# Nanobody substitutions against a glyoxalase-family protein

The target is a bacterial glyoxalase/fosfomycin resistance/dioxygenase domain-containing protein.

Target sequence: MIKKLTPVLVVEAIESILPLWDALGFQRTAEVPHGDRLGFVILQSGAAELMYQTFDSVRADEPRVGQTFGRAGLFIEVDDLEMIAKRVPKGIEVVVERRKTFYGATEMILRDAAGNTVVLAEMEK

Starting nanobody, numbered sequentially: QVQLQESGGGLVQAGGSLRLSCAASGSTFIFRIMGWYRQAPGKQRELVAVIFDEHTNYADSVKGRFTISRDNAKNTVYLQMDSLRPEDTAVYYCNARLHPMYTKQYWGQGTQVTVSS

Co-folded model of the target and the binder:
Amino acid sequence: MIKKLTPVLVVEAIESILPLWDALGFQRTAEVPHGDRLGFVILQSGAAELMYQTFDSVRADEPRVGQTFGRAGLFIEVDDLEMIAKRVPKGIEVVVERRKTFYGATEMILRDAAGNTVVLAEMEK
Amino acid sequence: QVQLQESGGGLVQAGGSLRLSCAASGSTFIFRIMGWYRQAPGKQRELVAVIFDEHTNYADSVKGRFTISRDNAKNTVYLQMDSLRPEDTAVYYCNARLHPMYTKQYWGQGTQVTVSS
Repeated sequence: MIKKLTPVLVVEAIESILPLWDALGFQRTAEVPHGDRLGFVILQSGAAELMYQTFDSVRADEPRVGQTFGRAGLFIEVDDLEMIAKRVPKGIEVVVERRKTFYGATEMILRDAAGNTVVLAEMEK
Repeated sequence: QVQLQESGGGLVQAGGSLRLSCAASGSTFIFRIMGWYRQAPGKQRELVAVIFDEHTNYADSVKGRFTISRDNAKNTVYLQMDSLRPEDTAVYYCNARLHPMYTKQYWGQGTQVTVSS
């Protein structure tokens, strides 16, 4: 079962998208500058959460983290990674089959047909 | 500017307890991931405990003896260390990260824990 989905959207400028989310009642729960403007932001309203990162900030990030090659990344928390992995269609690119993370998850990282990164994460119980 | 400040380290006899605290300042945002690492002389830094939202993860060497917790209102993470052993002697570093999908890490300066036999 899918427990939570949190997107990361990659844009040229974060300041230009903020008025929409402010109007929808989202709060900026984190802001990180990159140069003289925002490079990363987390937006939250209750259980709803999404993130934005600029292309410049992504390019400056460390390359060892699964990077978005398209306009979006998805962080998906799941109950049972092995069961979900069996359902992944043939032909979907598997970037990382399995890795254990420092925050106590086992991850599978996929790239969808549009080039977006999909991280499936099962948290250790 | 974000700063992480550890406290609570010191000298303790084997079998004793210590409680470490790490307060984040210079920001209003809440780190989704906070944790503790340690480094003994001549060794590589190793993960001790991490909390991500309500989920906790512990190194095998500390399970059952150490407990990580957090107070989001104070933007503070704690490490309760019980049944301390001489091999727990190290500099303990606080670490914070906004989200698994964002790679930037914030580190404290470290606090010394010394466990005498």

Nothing here is measured; every structure and effect is a prediction.

## N57L/H99M

Once N57L/H99M is introduced, the nanobody is predicted to bind far more weakly. In the parent, here the starting design, CDR2 Asn57 hydrogen-bonds to the backbone of target Phe102, and CDR3 His99 rests against target Met51 and Phe75. Leucine cannot make that bond, which may matter, but the candidate has no reliable pose to inspect.

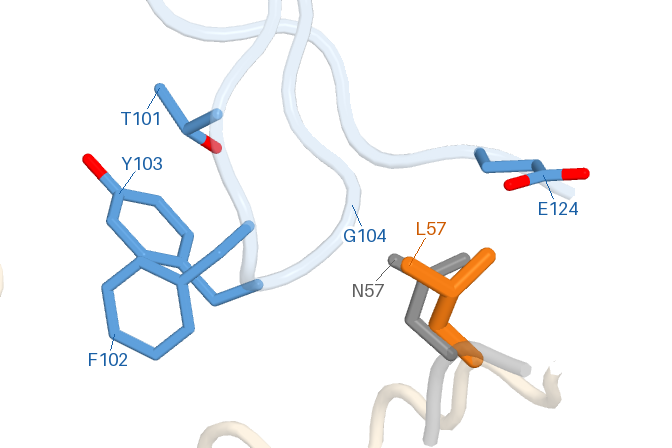
N57L near target Phe102, Gly104 and Glu124, with the old side chain gray, the new one orange and target residues blue. In every panel, a dashed line is a polar contact in that particular model; the text follows the consensus of the predictions, so the two can differ.

## L98F/H99N

The L98F/H99N variant shows poorer predicted binding. The parent's CDR3 Leu98 lies against target Ala30 and Phe40. Phenylalanine adds bulk there while asparagine removes the neighboring ring, and either could spoil the fit, though the new placement is uncertain.

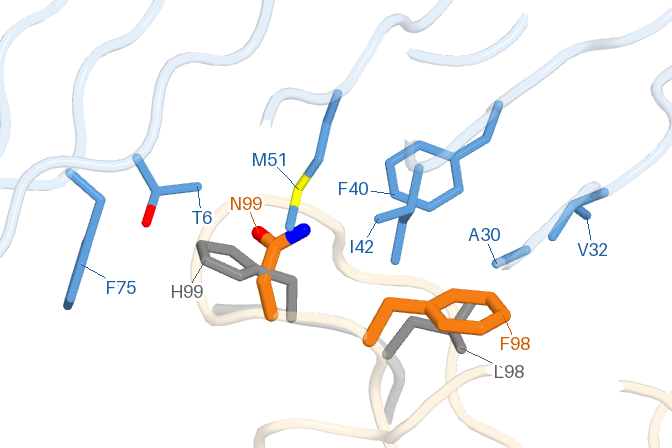
L98F/H99N near target Ala30, Phe40, Met51 and Phe75.

## F52A/H55R

As I read the prediction, F52A/H55R is a loss for binding. In the parent's CDR2, Phe52 covers target Phe75, Tyr103 and Met123, and His55 also meets that methionine. No dependable pose emerges, but stripping a ring from this hydrophobic patch is a plausible cost.

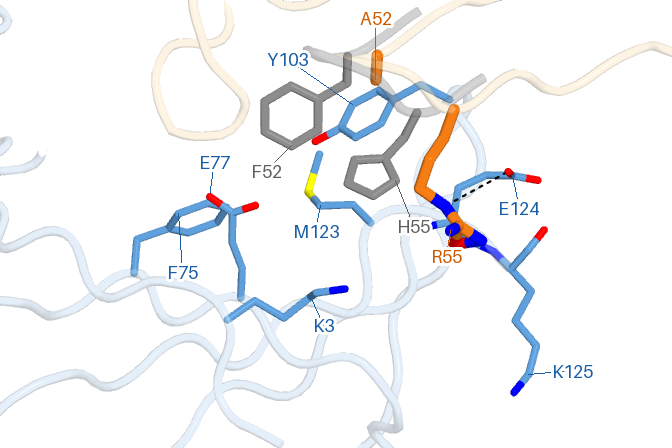
F52A/H55R near target Phe75, Tyr103 and Met123.

## Y102W/T103N

Y102W/T103N is classed as strongly affinity-reducing in the model. The parent's CDR3 Tyr102 sits against target Val32, Phe40 and Gln53, while its Thr103 only grazes target Asp61 and Glu62. Tryptophan may be too large, although the candidate's position is too uncertain to tell.

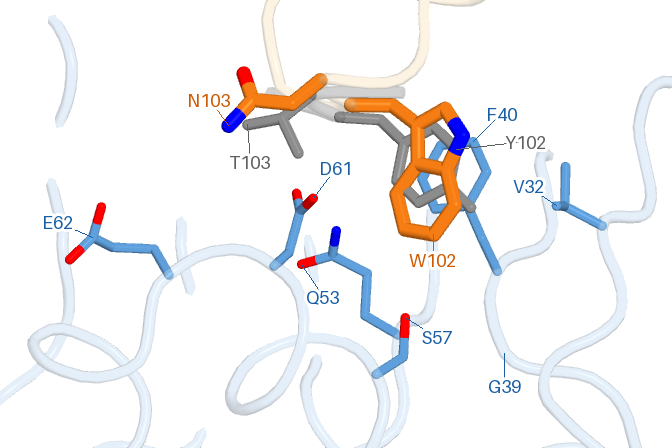
Y102W/T103N near target Val32, Phe40, Gln53 and Asp61.

## L98H/M101I

With L98H/M101I, the nanobody is expected to bind about as before. Its His98 keeps target Ala30 but loses Phe40. In CDR3, Met101 reaches target Val8, Met51, Gly73, Phe75 and Val119, whereas the shorter, branched isoleucine retains only Val8 and Met51.

Binder Phe52 also leaves target Phe75. New contacts from binder Phe29 to target Arg28 and Thr29 may compensate, as may binder Asp53 no longer crowding target Glu77. The parent stays.

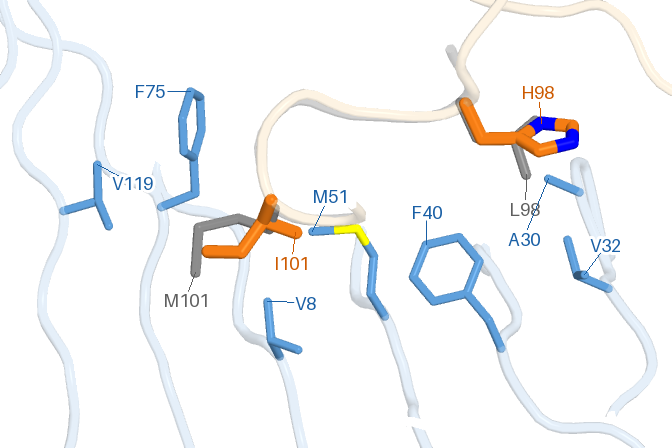
L98H/M101I near target Val8, Ala30, Phe40 and Met51.

## N57H/R97Y

If N57H/R97Y goes ahead, the parent is predicted to be outperformed. Binder His57 gives up asparagine's backbone bond, but hydrogen-bonds to target Glu124 and adds contact with Tyr103 while keeping Gly104. In CDR3, Tyr97 meets target Phe102 as arginine did, now offering an aromatic partner. Either substitution could help, and both carry forward into the new parent.

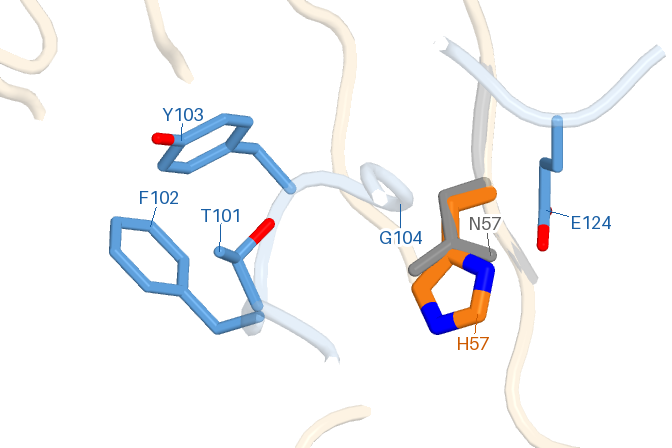
N57H near target Tyr103, Gly104 and Glu124.

## T28S/Q105E

Once T28S/Q105E is introduced, the nanobody becomes a tighter binder in the model. CDR1 Ser28 only brushes target Thr29, as threonine did, and neither glutamine nor glutamate at CDR3 position 105 makes a lasting contact. These contacts do not explain the gain. This candidate becomes the parent.

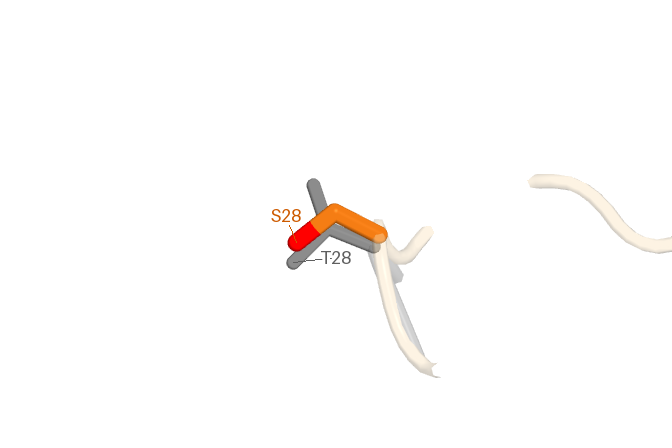
T28S, with no target residue close enough to draw.

## H55R/H57R

The H55R/H57R variant shows much poorer predicted binding. In the current parent, His55 hydrogen-bonds to target Glu77. Arg55 loses that bond and brings positive charge near target Lys3. Binder Arg57 forms a salt bridge with target Glu124 and bonds to the Phe102 backbone, but leaves Tyr103.

The binder also loses Phe52's contact with target Phe75 and Met101's backbone bond to target Arg64. The salt bridge apparently cannot offset these changes.

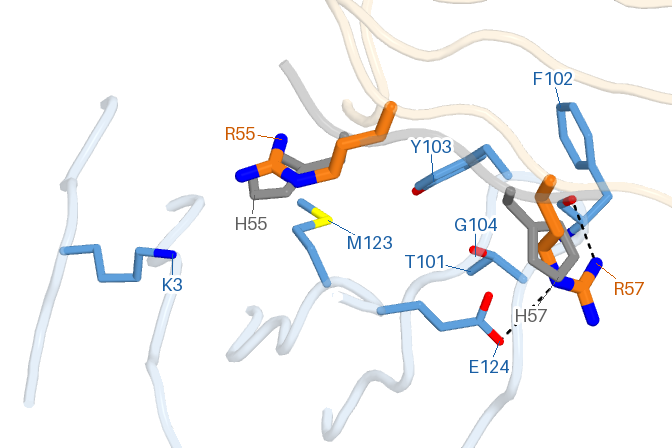
H55R/H57R near target Lys3, Phe102, Met123 and Glu124.

## H55N/H57N

My reading of the model is that H55N/H57N costs binding. Binder Asn55 stays against target Met123 but loses the bond to Glu77. Binder Asn57 regains the target Phe102 backbone at the expense of Tyr103 and Glu124, and binder Met101 loses target Arg64 and Val119. Asparagine is polar, but perhaps too short to reach these glutamates.

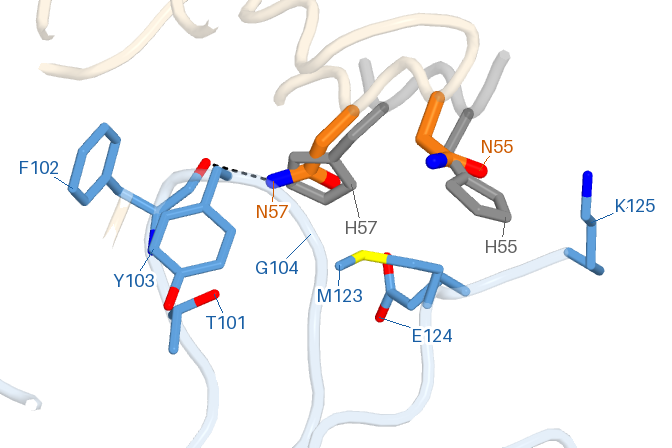
H55N/H57N near target Phe102, Tyr103, Met123 and Glu124.

## L98V/T103I

For L98V/T103I, the computed classification is affinity-reducing. Binder Val98 keeps target Phe40 but trades Ala30 for Val32. Binder Ile103 meets target Asp61, where threonine in this parent meets Arg64, and binder Met101 loses its backbone bond to that arginine. A hydrophobic side chain may suit this charged edge poorly.

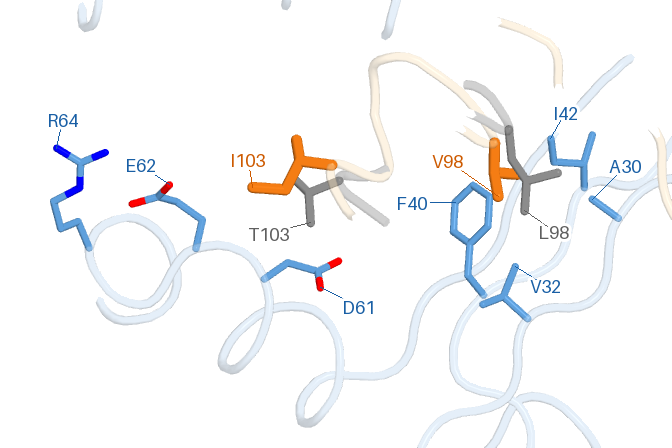
L98V/T103I near target Ala30, Val32, Phe40, Asp61 and Arg64.

## F52T/P100A

Carrying F52T/P100A, the nanobody is expected to bind far less readily. The parent's Phe52 and CDR3 Pro100 both press against target Phe75 and Tyr103. Shrinking both probably uncovers these rings, and losing proline may loosen the loop, but no trustworthy pose is available to check.

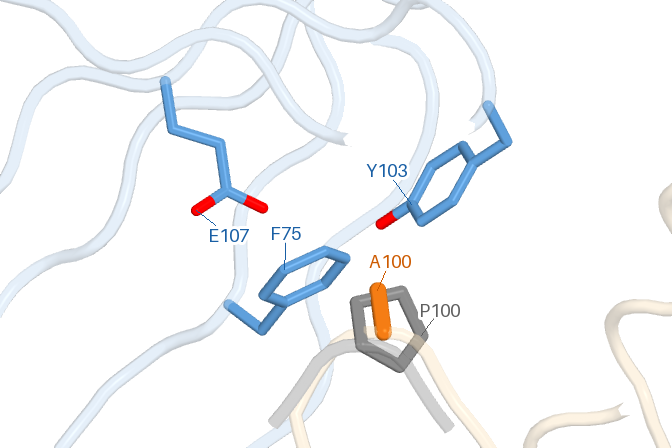
P100A near target Phe75 and Tyr103.

## D53N/Y106L

If D53N/Y106L goes ahead, the model expects it to outdo the parent. CDR2 Asp53 puts negative charge near target Glu77, while neutral Asn53 lightly touches Glu77 and Lys4, probably easing repulsion. CDR3 Leu106 loses tyrosine's faint contact with target Val32.

In CDR1, Arg32 is no longer close to the like-charged target Lys4, and gains hydrogen bonds to target Thr29 and Gln44 and contact with Ile42. The credit cannot be divided, and both substitutions join the parent.

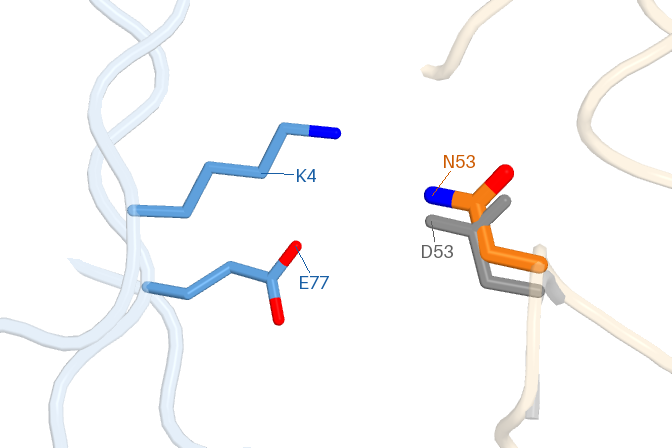
D53N near target Lys4 and Glu77.

## H55L/Y58S

Once H55L/Y58S is introduced, predicted binding becomes far weaker. Binder Leu55 still meets target Met123 but cannot hydrogen-bond to Glu77. CDR2 Ser58 loses tyrosine's light touch on target Glu124, and neighboring His57 loses both target Tyr103 and its bond to Glu124. Hydrophobic contact alone seems insufficient at position 55, though Y58S may share the blame.

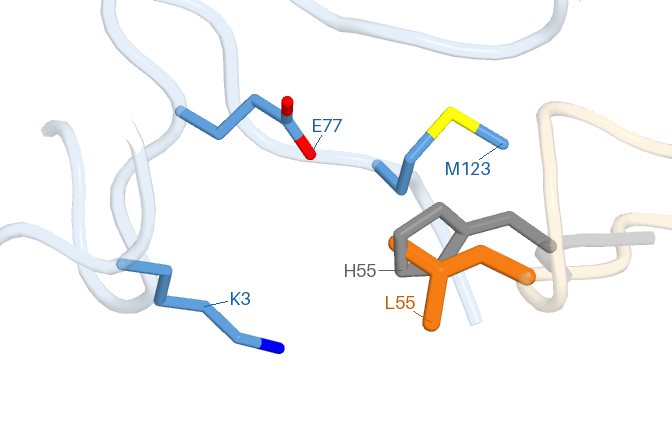
H55L near target Glu77 and Met123.

## H55R/M101S

The H55R/M101S variant shows much poorer computed binding. It replaces the histidine bonded to target Glu77 and puts a small polar serine where methionine fills the hydrophobic patch around target Val8, Met51 and Phe75. Both could hurt, but the pose is unresolved.

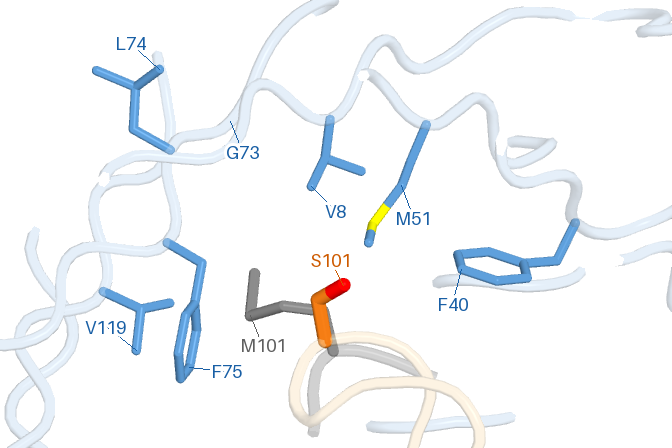
M101S near target Val8, Met51, Phe75 and Val119.

## Y102F/T103F

I read Y102F/T103F as a predicted loss for binding. Binder Phe102 retains tyrosine's contacts with target Val32, Phe40 and Gln53. Binder Phe103 lies against target Arg64, whereas threonine in this parent skims Asp61 and Glu62. The contacts show no clear cause, though the missing hydroxyls or added bulk may matter.

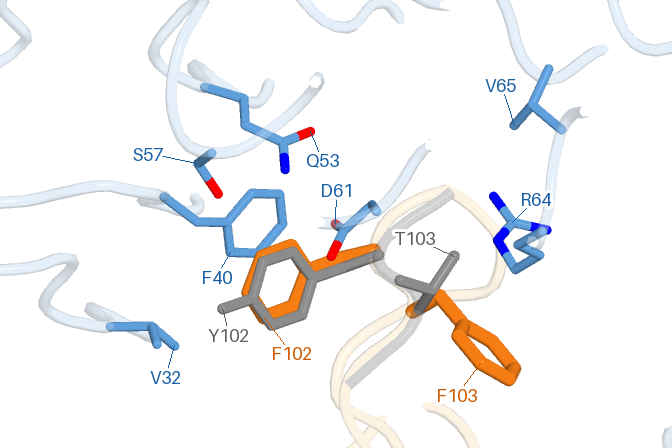
Y102F/T103F near target Phe40, Gln53, Asp61 and Arg64.

## F52L/L98K

The model classifies F52L/L98K as strongly affinity-reducing. Leucine removes the binder's ring from target Phe75, Tyr103 and Met123, and lysine brings charge to a site bordered by target Ala30 and Phe40. Both look like poor matches, although the candidate cannot be placed reliably.

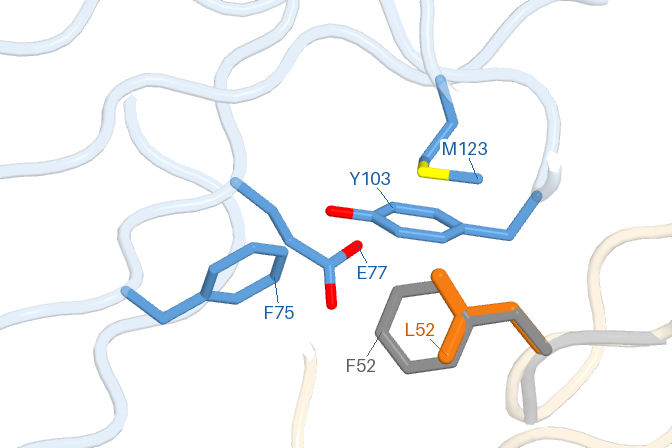
F52L, laid onto the earlier design's pose, near target Phe75, Tyr103 and Met123.

## What the predictions favor

The best design carries T28S/D53N/N57H/R97Y/Q105E/Y106L. It is predicted to bind far better than the start, with moderate confidence in its interface.

Final sequence: QVQLQESGGGLVQAGGSLRLSCAASGSSFIFRIMGWYRQAPGKQRELVAVIFNEHTHYADSVKGRFTISRDNAKNTVYLQMDSLRPEDTAVYYCNAYLHPMYTKELWGQGTQVTVSS

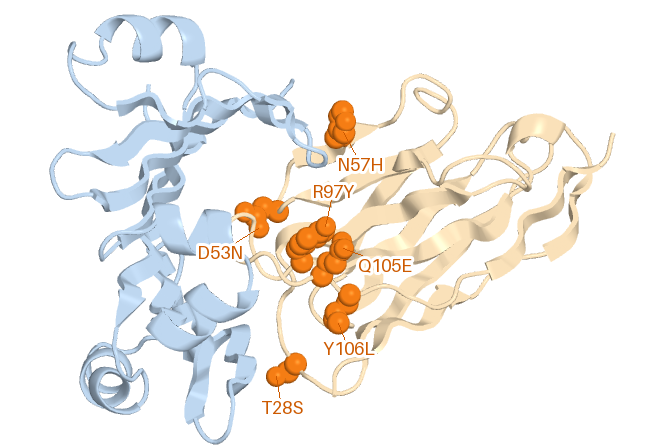
The final complex, with the target pale blue, the binder pale orange and side chains that differ from the start as orange spheres.

Because all substitutions come in pairs, single-position preferences remain inferences. The predictions favor a largely hydrophobic core, with binder Leu98, His99, Pro100, Met101 and Tyr102 spread over the target strands bearing Val8, Phe40, Met51 and Phe75. Aromatic Phe52 and Tyr97 in the binder, supported by Ile33, cover the target's Phe102–Tyr103 loop.

Around that core, they favor binder histidines at 55 and 57, bonded to target Glu77 and Glu124, and a neutral residue at 53. Binder Arg32 supplies hydrogen bonds and a salt bridge to target Glu49. His98 with Ile101 is tolerated, without a gain.

The predictions argue against removing the binder's ring at 52, replacing His55, His99 or Tyr102, putting serine at 101 or lysine at 98, and placing large hydrophobic side chains at 103.